# Side-chain replacements in a minibinder against flagellar FliJ

The starting design was a 72-residue minibinder that laid its first and third helices against a largely helical surface of FliJ, a flagellar protein from Gammaproteobacteria.

Target sequence: MKKRSQRLQKIVALAEAEERNLGILTGRSQGLLNEEKTRLGELNAYRQSYAQKAGFSTELSSAHLKDYQRFLARLDQAVRAQQQVVLNCEQSAEMHRRRWMVKRQRVDSLERVQERYHKQEQQDAERAEQRELDDLPNAPEIYSEDP

Starting binder sequence: MSEVFRLMKEALDLFEALDGDDGPTREEIDERIRRVEEAIEEAERDGPDSPSARPALELIREVLAAVKRFRR

On binder helix 1, F5, M8, L12 and F15 covered a strip of the target that included L43, Y46, Y50, F71 and L75. Helix 3 met target F71 with its L59 and V63, and formed salt bridges to target R74 and D67. All structures and effects on binding described here came from a predictive model's assessment of the interface, and none was measured. Each design was made from the current lead, the best design up to that point, which at first was the starting sequence.

## E62D

Binder E62, on helix 3, lay against target R74 and formed a salt bridge with it. Shortening it to aspartate left computed binding about level, and the replacement was not kept. D62 paired with both R70 and R74 of the target, suggesting that a shorter acid could still reach this basic patch.

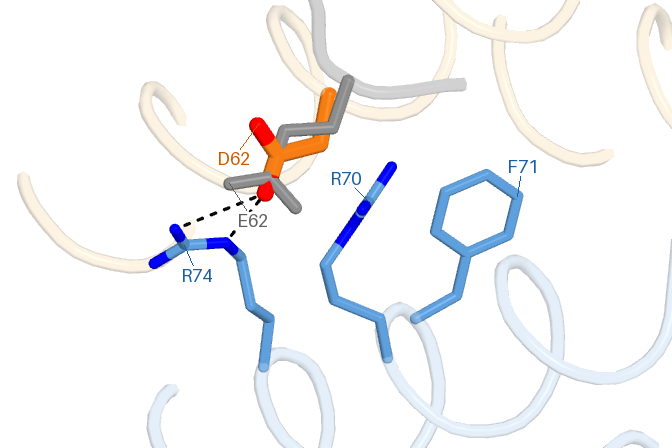
The E62D replacement, with the old side chain in gray, the new one in orange and target R70, F71 and R74 in blue. Throughout, dashed lines are the polar contacts of just the one model drawn; the text follows the consensus of the predictions, so the two can differ.

## P55S, E58Q and V63G

This design altered helix 3, where P55 had rested on target Q77 and A78, E58 had paired with target R74, and V63 had touched target F71. Computed binding went down sharply, and the design was dropped. The model could not place the binder with confidence. Removing nonpolar surface and a charge while putting a flexible glycine into a helix may have been too much, though the effects could not be separated.

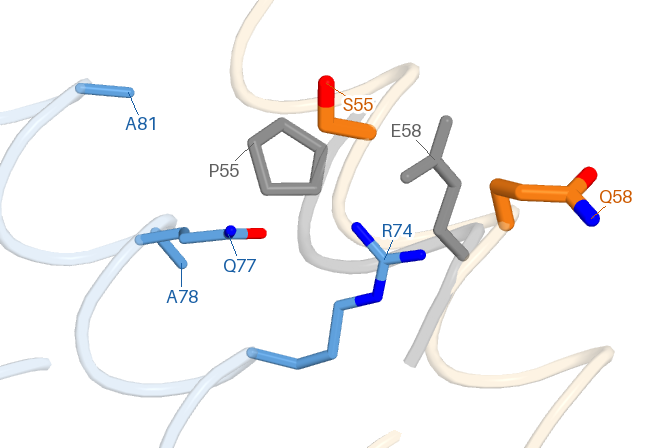
P55S and E58Q, laid onto the earlier design's pose beside target R74, Q77, A78 and A81.

## F5Y

Binder F5, early in helix 1, sat against target L43. Its replacement by tyrosine was predicted to diminish binding, so phenylalanine stayed. No reliable pose emerged to show why, but the added hydroxyl may have been hard to accommodate beside a nonpolar leucine.

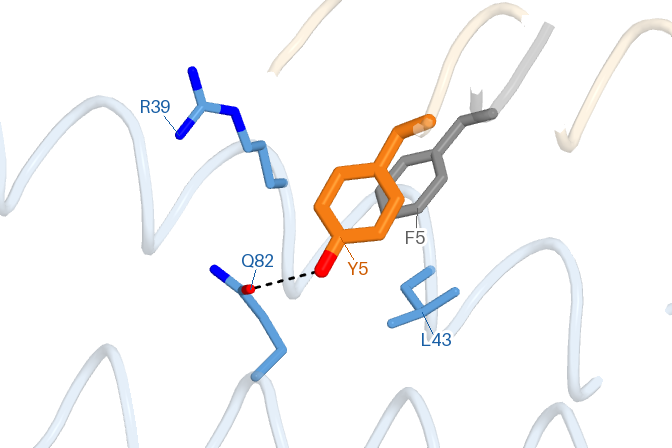
F5Y with target R39, L43 and Q82.

## F15L, D19N and P51N

On binder helix 1, F15 had contacted target H64, D67 and F71, and D19 had hydrogen-bonded to the same histidine. P51, on helix 3, had touched target V85. With all three replaced, the design was far less likely to bind, by the model, and was set aside. Its position on the target was uncertain. Loss of the broad aromatic ring was a plausible cause, but the lost charge or proline could also have contributed.

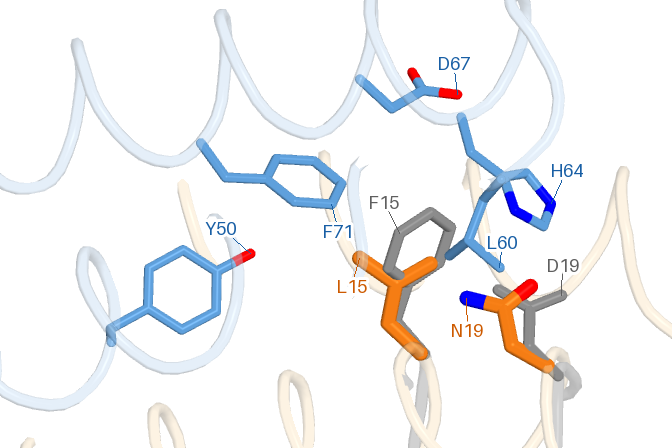
F15L and D19N, superimposed on the earlier design's pose with target Y50, L60, H64, D67 and F71.

## L12M and F70Y

Binder L12, on helix 1, lay among target Y46, Y50 and F71, while binder F70, late in helix 3, rested on target A63 and H64. Together the replacements were predicted to boost binding, and this design became the current lead.

Y70 kept the ring's contacts and added hydrogen bonds to target D67 and the backbone of target A63. M12 stayed against the two target tyrosines but no longer touched F71 in this structure. A hydroxyl that found polar partners offered the clearest explanation, although neither replacement was tried alone.

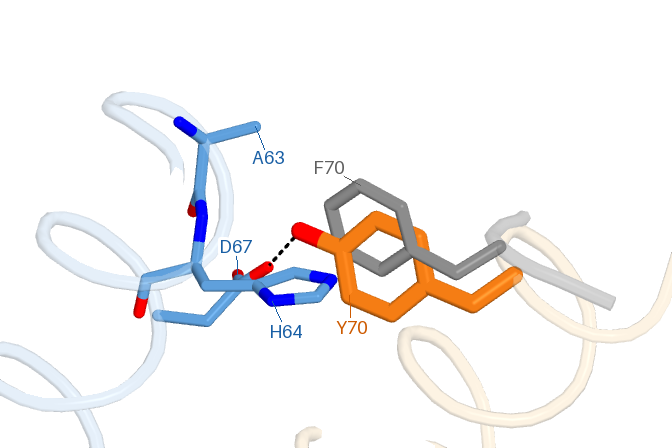
F70Y with target A63, H64 and D67.

## D19E and R69F

In the current lead, D19 on helix 1 only grazed target L60 and H64. R69, on helix 3, formed a salt bridge with target D67 but lay near the like charge of target R70. Computed binding went down when both were replaced, and neither change was retained. E19 made no closer contact, F69 found no stable partner, and binder Y70 lost its packing and hydrogen bond at target A63. The end of helix 3 may have been seated less well, but a cost from D19E could not be excluded.

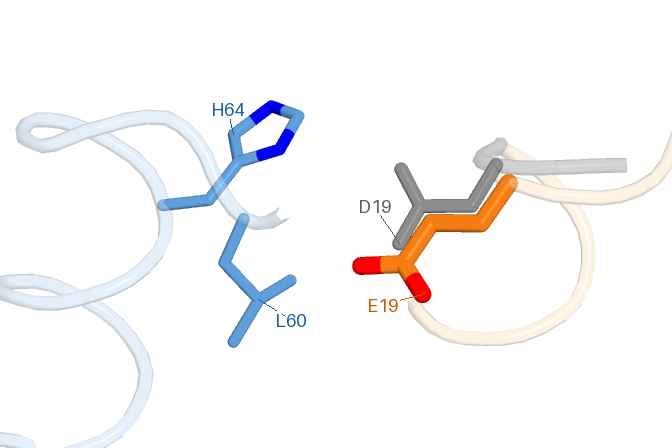
D19E with target L60 and H64.

## K9I and L59W

Binder K9, on helix 1, lay along target Y46, and binder L59, on helix 3, fitted against target F71, R74 and L75. The model made the doubly replaced design less likely to bind, and the current lead stood.

W59 kept the leucine's partners, reached target Y46 and hydrogen-bonded to the backbone of target F71, whereas I9 only brushed Y46. Binder S50 gained hydrogen bonds, but binder F5, M8 and P55 lost contact with target L43, L75 and Q77, respectively. The bulky indole may have made its own contacts at the expense of the surrounding fit.

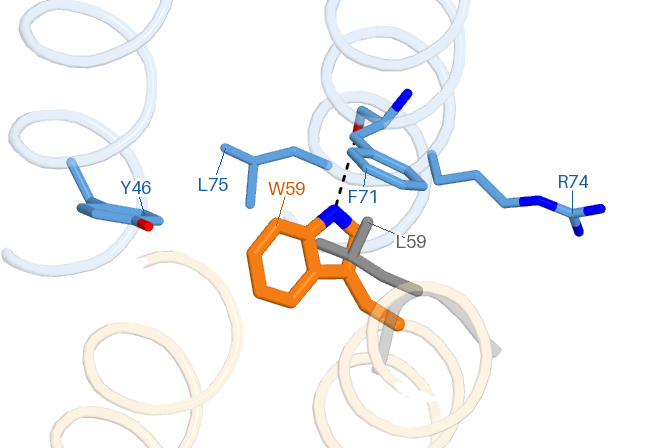
L59W with target Y46, F71, R74 and L75.

## S2E and E16D

S2, in the binder's opening loop, scarcely reached target R39. E16, on helix 1, lay against target Y50 and K53 and formed a salt bridge with the lysine. The pair of replacements was predicted to diminish binding and was discarded. E2 had no lasting contact. D16 kept the salt bridge and hydrogen-bonded to target Y68 but gave up the packing, and binder Y70 no longer rested on target A63. Side-chain length may therefore have mattered at position 16, though S2E confounded the comparison.

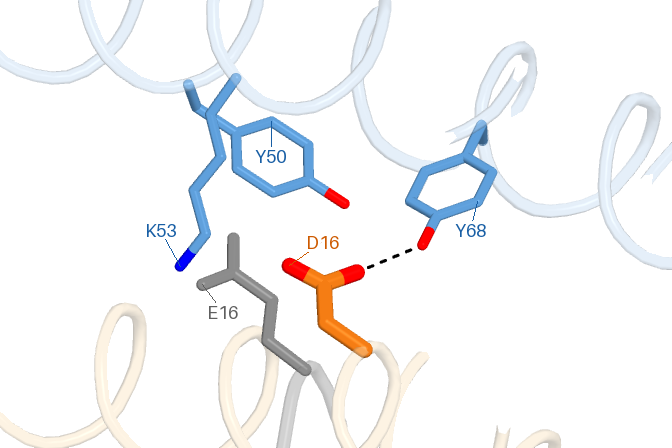
E16D with target Y50, K53 and Y68.

## P55I

Binder P55 sat within helix 3, against target Q77 and A78. With isoleucine there, computed binding went up, and the design became the current lead. I55 touched the same residues, while binder D13 and E16 gained hydrogen bonds to target Y50 and Y68, respectively. Isoleucine probably offered a fuller nonpolar surface, and it restored the backbone NH that proline lacks, which may have steadied the helix.

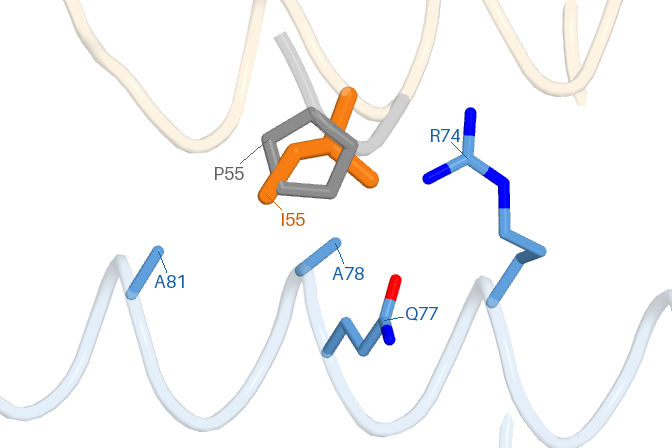
P55I with target R74, Q77, A78 and A81.

## F5L

Binder F5 now contacted target R39 and L43. Leucine made no appreciable difference to predicted binding and was not adopted. L5 settled against target E42, L43 and Y46, while other helix 1 residues lost contacts with target Y46 and Y50. These gains and losses may have roughly cancelled.

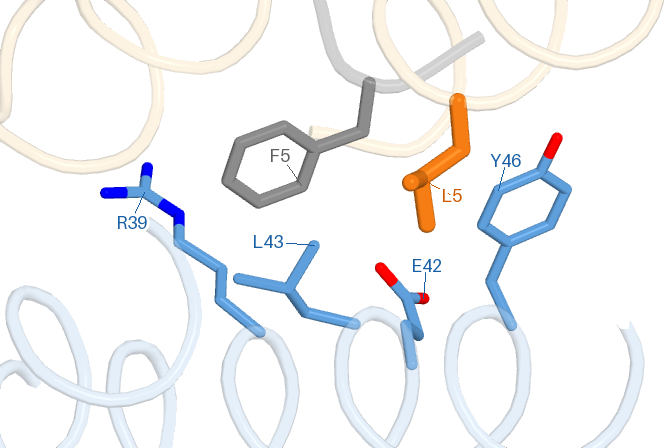
F5L with target R39, E42, L43 and Y46.

## E3P

Binder E3, at the start of helix 1, had no persistent contact with the target. The proline design was about as likely to bind as the current lead, by the model, and did not displace it. P3 also stayed clear of the target, although contacts shifted farther along the helix. Proline is often tolerated in a helix's first turn, which may explain the result.

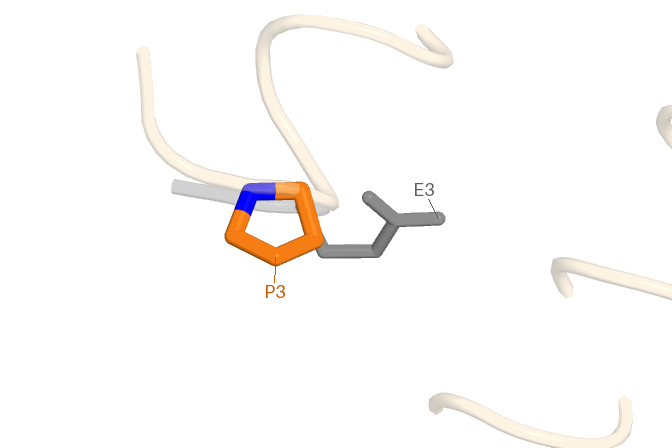
E3P, with no target residue near enough to be drawn.

## M1P, S2N and E16L

Binder loop residues M1 and S2 made only glancing contact with target R39 and E42, respectively. Binder E16 lay against target Y50, K53 and Y68, with a salt bridge to K53 and a hydrogen bond to Y68. Replacing all three was predicted to boost binding, and the changes joined L12M, F70Y and P55I in the current lead.

L16 packed against the same three target residues, and binder D13 now supplied a salt bridge to target K53. P1 and N2 remained marginal. Leucine plausibly suited a site made of two aromatic rings and a lysine's hydrocarbon stem, but its contribution was not isolated from the loop replacements.

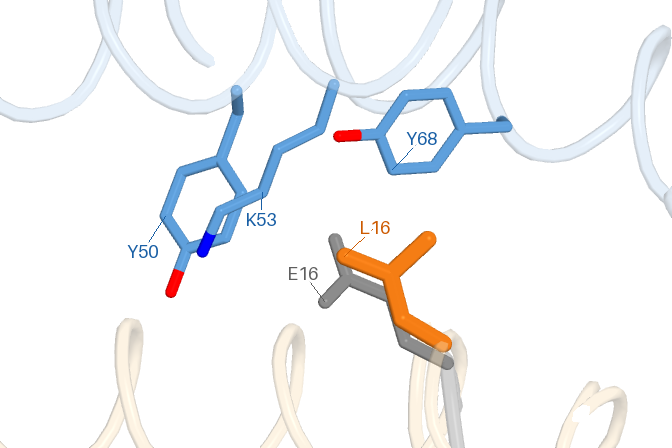
E16L with target Y50, K53 and Y68.

## E62D in the L16 background

In this lead, binder E62 formed salt bridges with target R70 and R74. Computed binding hardly moved with aspartate, and glutamate was retained. D62 kept the bridge to R70 and exchanged the other for contact with target F71, apparently an even trade.

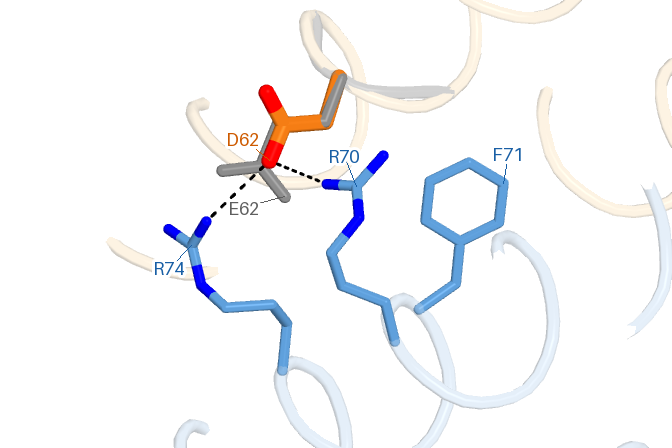
E62D beside target R70, F71 and R74.

## F5L, A53V and E62D

Binder F5 by now touched target R39, L43 and Y46. On helix 3, A53 had no regular partner, and E62 bridged target R70 and R74. The combination was less likely to bind, by the model, and was not carried forward. L5 touched target E42 and Y46, V53 stayed out of contact, and D62 behaved as in the preceding design. Binder D49 also lost its salt bridge to target R39, and binder P51 left target V85. Because E62D alone had been neutral, F5L or A53V was the likelier cause.

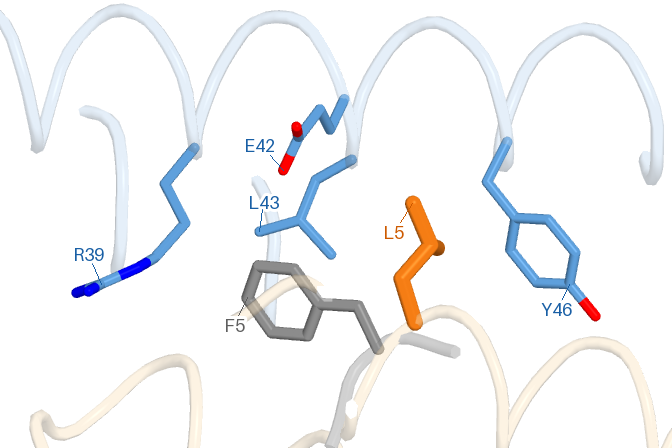
F5L from the combined design, with target R39, E42, L43 and Y46.

## F5R

Arginine replaced the binder ring that lay on target R39, L43 and Y46. Computed binding went down steeply, leaving the current lead in place. R5 formed a salt bridge with target E42 but kept none of the packing, and binder K9 and D13 lost their hydrogen bonds to target Y50. The new charge pair was apparently a poor substitute for nonpolar contact.

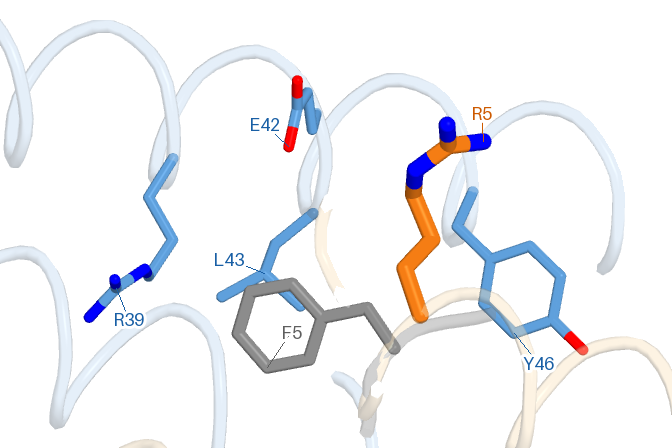
F5R with target R39, E42, L43 and Y46.

## F5L in the L16 background

This design changed only binder F5, with its contacts to target R39, L43 and Y46. Leucine was predicted to diminish binding here and was rejected. L5 touched target E42 and L43 but neither R39 nor Y46. The same replacement had been neutral before the ring engaged Y46, suggesting that phenylalanine had become harder to replace as the surrounding fit changed.

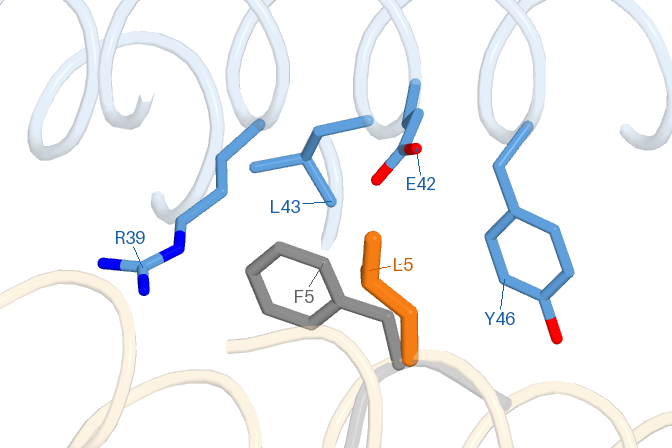
F5L alone, beside target R39, E42, L43 and Y46.

## E62D and R69K

Both replacements preserved charge on helix 3, where E62 paired with target R70 and R74 and R69 paired with target D67. Predicted binding was essentially unchanged, and the current lead was kept. D62 again engaged target R70 and F71, K69 held no stable contact, and binder Y70 lost its hydrogen bond to the backbone of target A63. Neither that bond nor the R69 salt bridge therefore seemed essential.

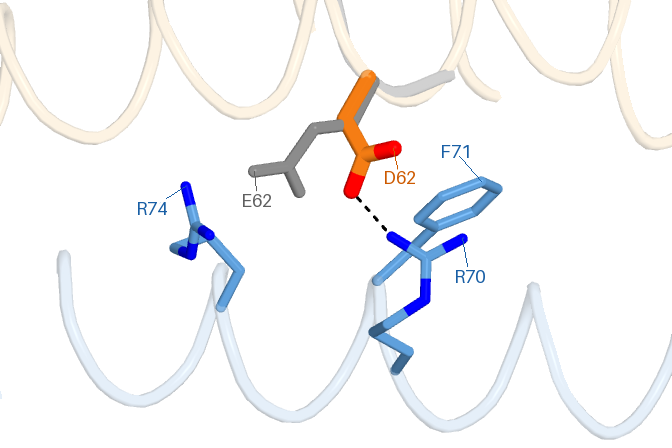
E62D from the paired design, with target R70, F71 and R74.

## The design with M1P, S2N, L12M, E16L, P55I and F70Y

The best design overall carried these six replacements. By the model, it was far more likely to bind than the starting design, and its interface was predicted with confidence.

Final binder sequence: PNEVFRLMKEAMDLFLALDGDDGPTREEIDERIRRVEEAIEEAERDGPDSPSARIALELIREVLAAVKRYRR

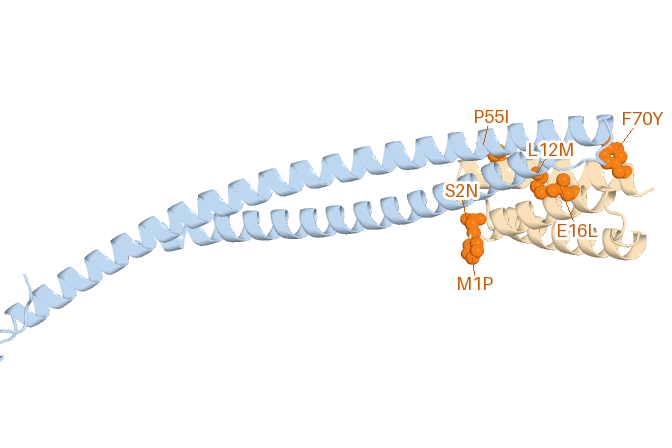
The whole final complex, with the target in pale blue, the binder in pale orange and side chains that differ from the start as orange spheres.

Against FliJ, the predictions favored a nonpolar face spanning two helices. On binder helix 1, F5, M8, M12, F15 and L16 covered target L43, Y46, Y50, Y68, F71 and L75. On helix 3, L59, V63 and A66 gathered around target F71, and I55 lay on target Q77 and A78. Single replacements supported phenylalanine at binder position 5 and isoleucine over proline at 55. Methionine at 12, leucine at 16 and a tyrosine at 70 that could hydrogen-bond to target D67 were favored only as parts of combinations.

Around this face, binder acids met target bases: D13 paired with target K53, E58 with target R74, and either glutamate or aspartate at 62 with the target's R70 and R74 patch. The predictions argued against tyrosine and especially arginine at position 5, where leucine was at best neutral. Less directly, they disfavored combinations that put tryptophan at 59, shortened the side chain at 15 or 16, joined E19 with F69, or stripped helix 3 of packing and charge at 55, 58 and 63. In these models, a new salt bridge or hydrogen bond generally did not make up for lost nonpolar fit.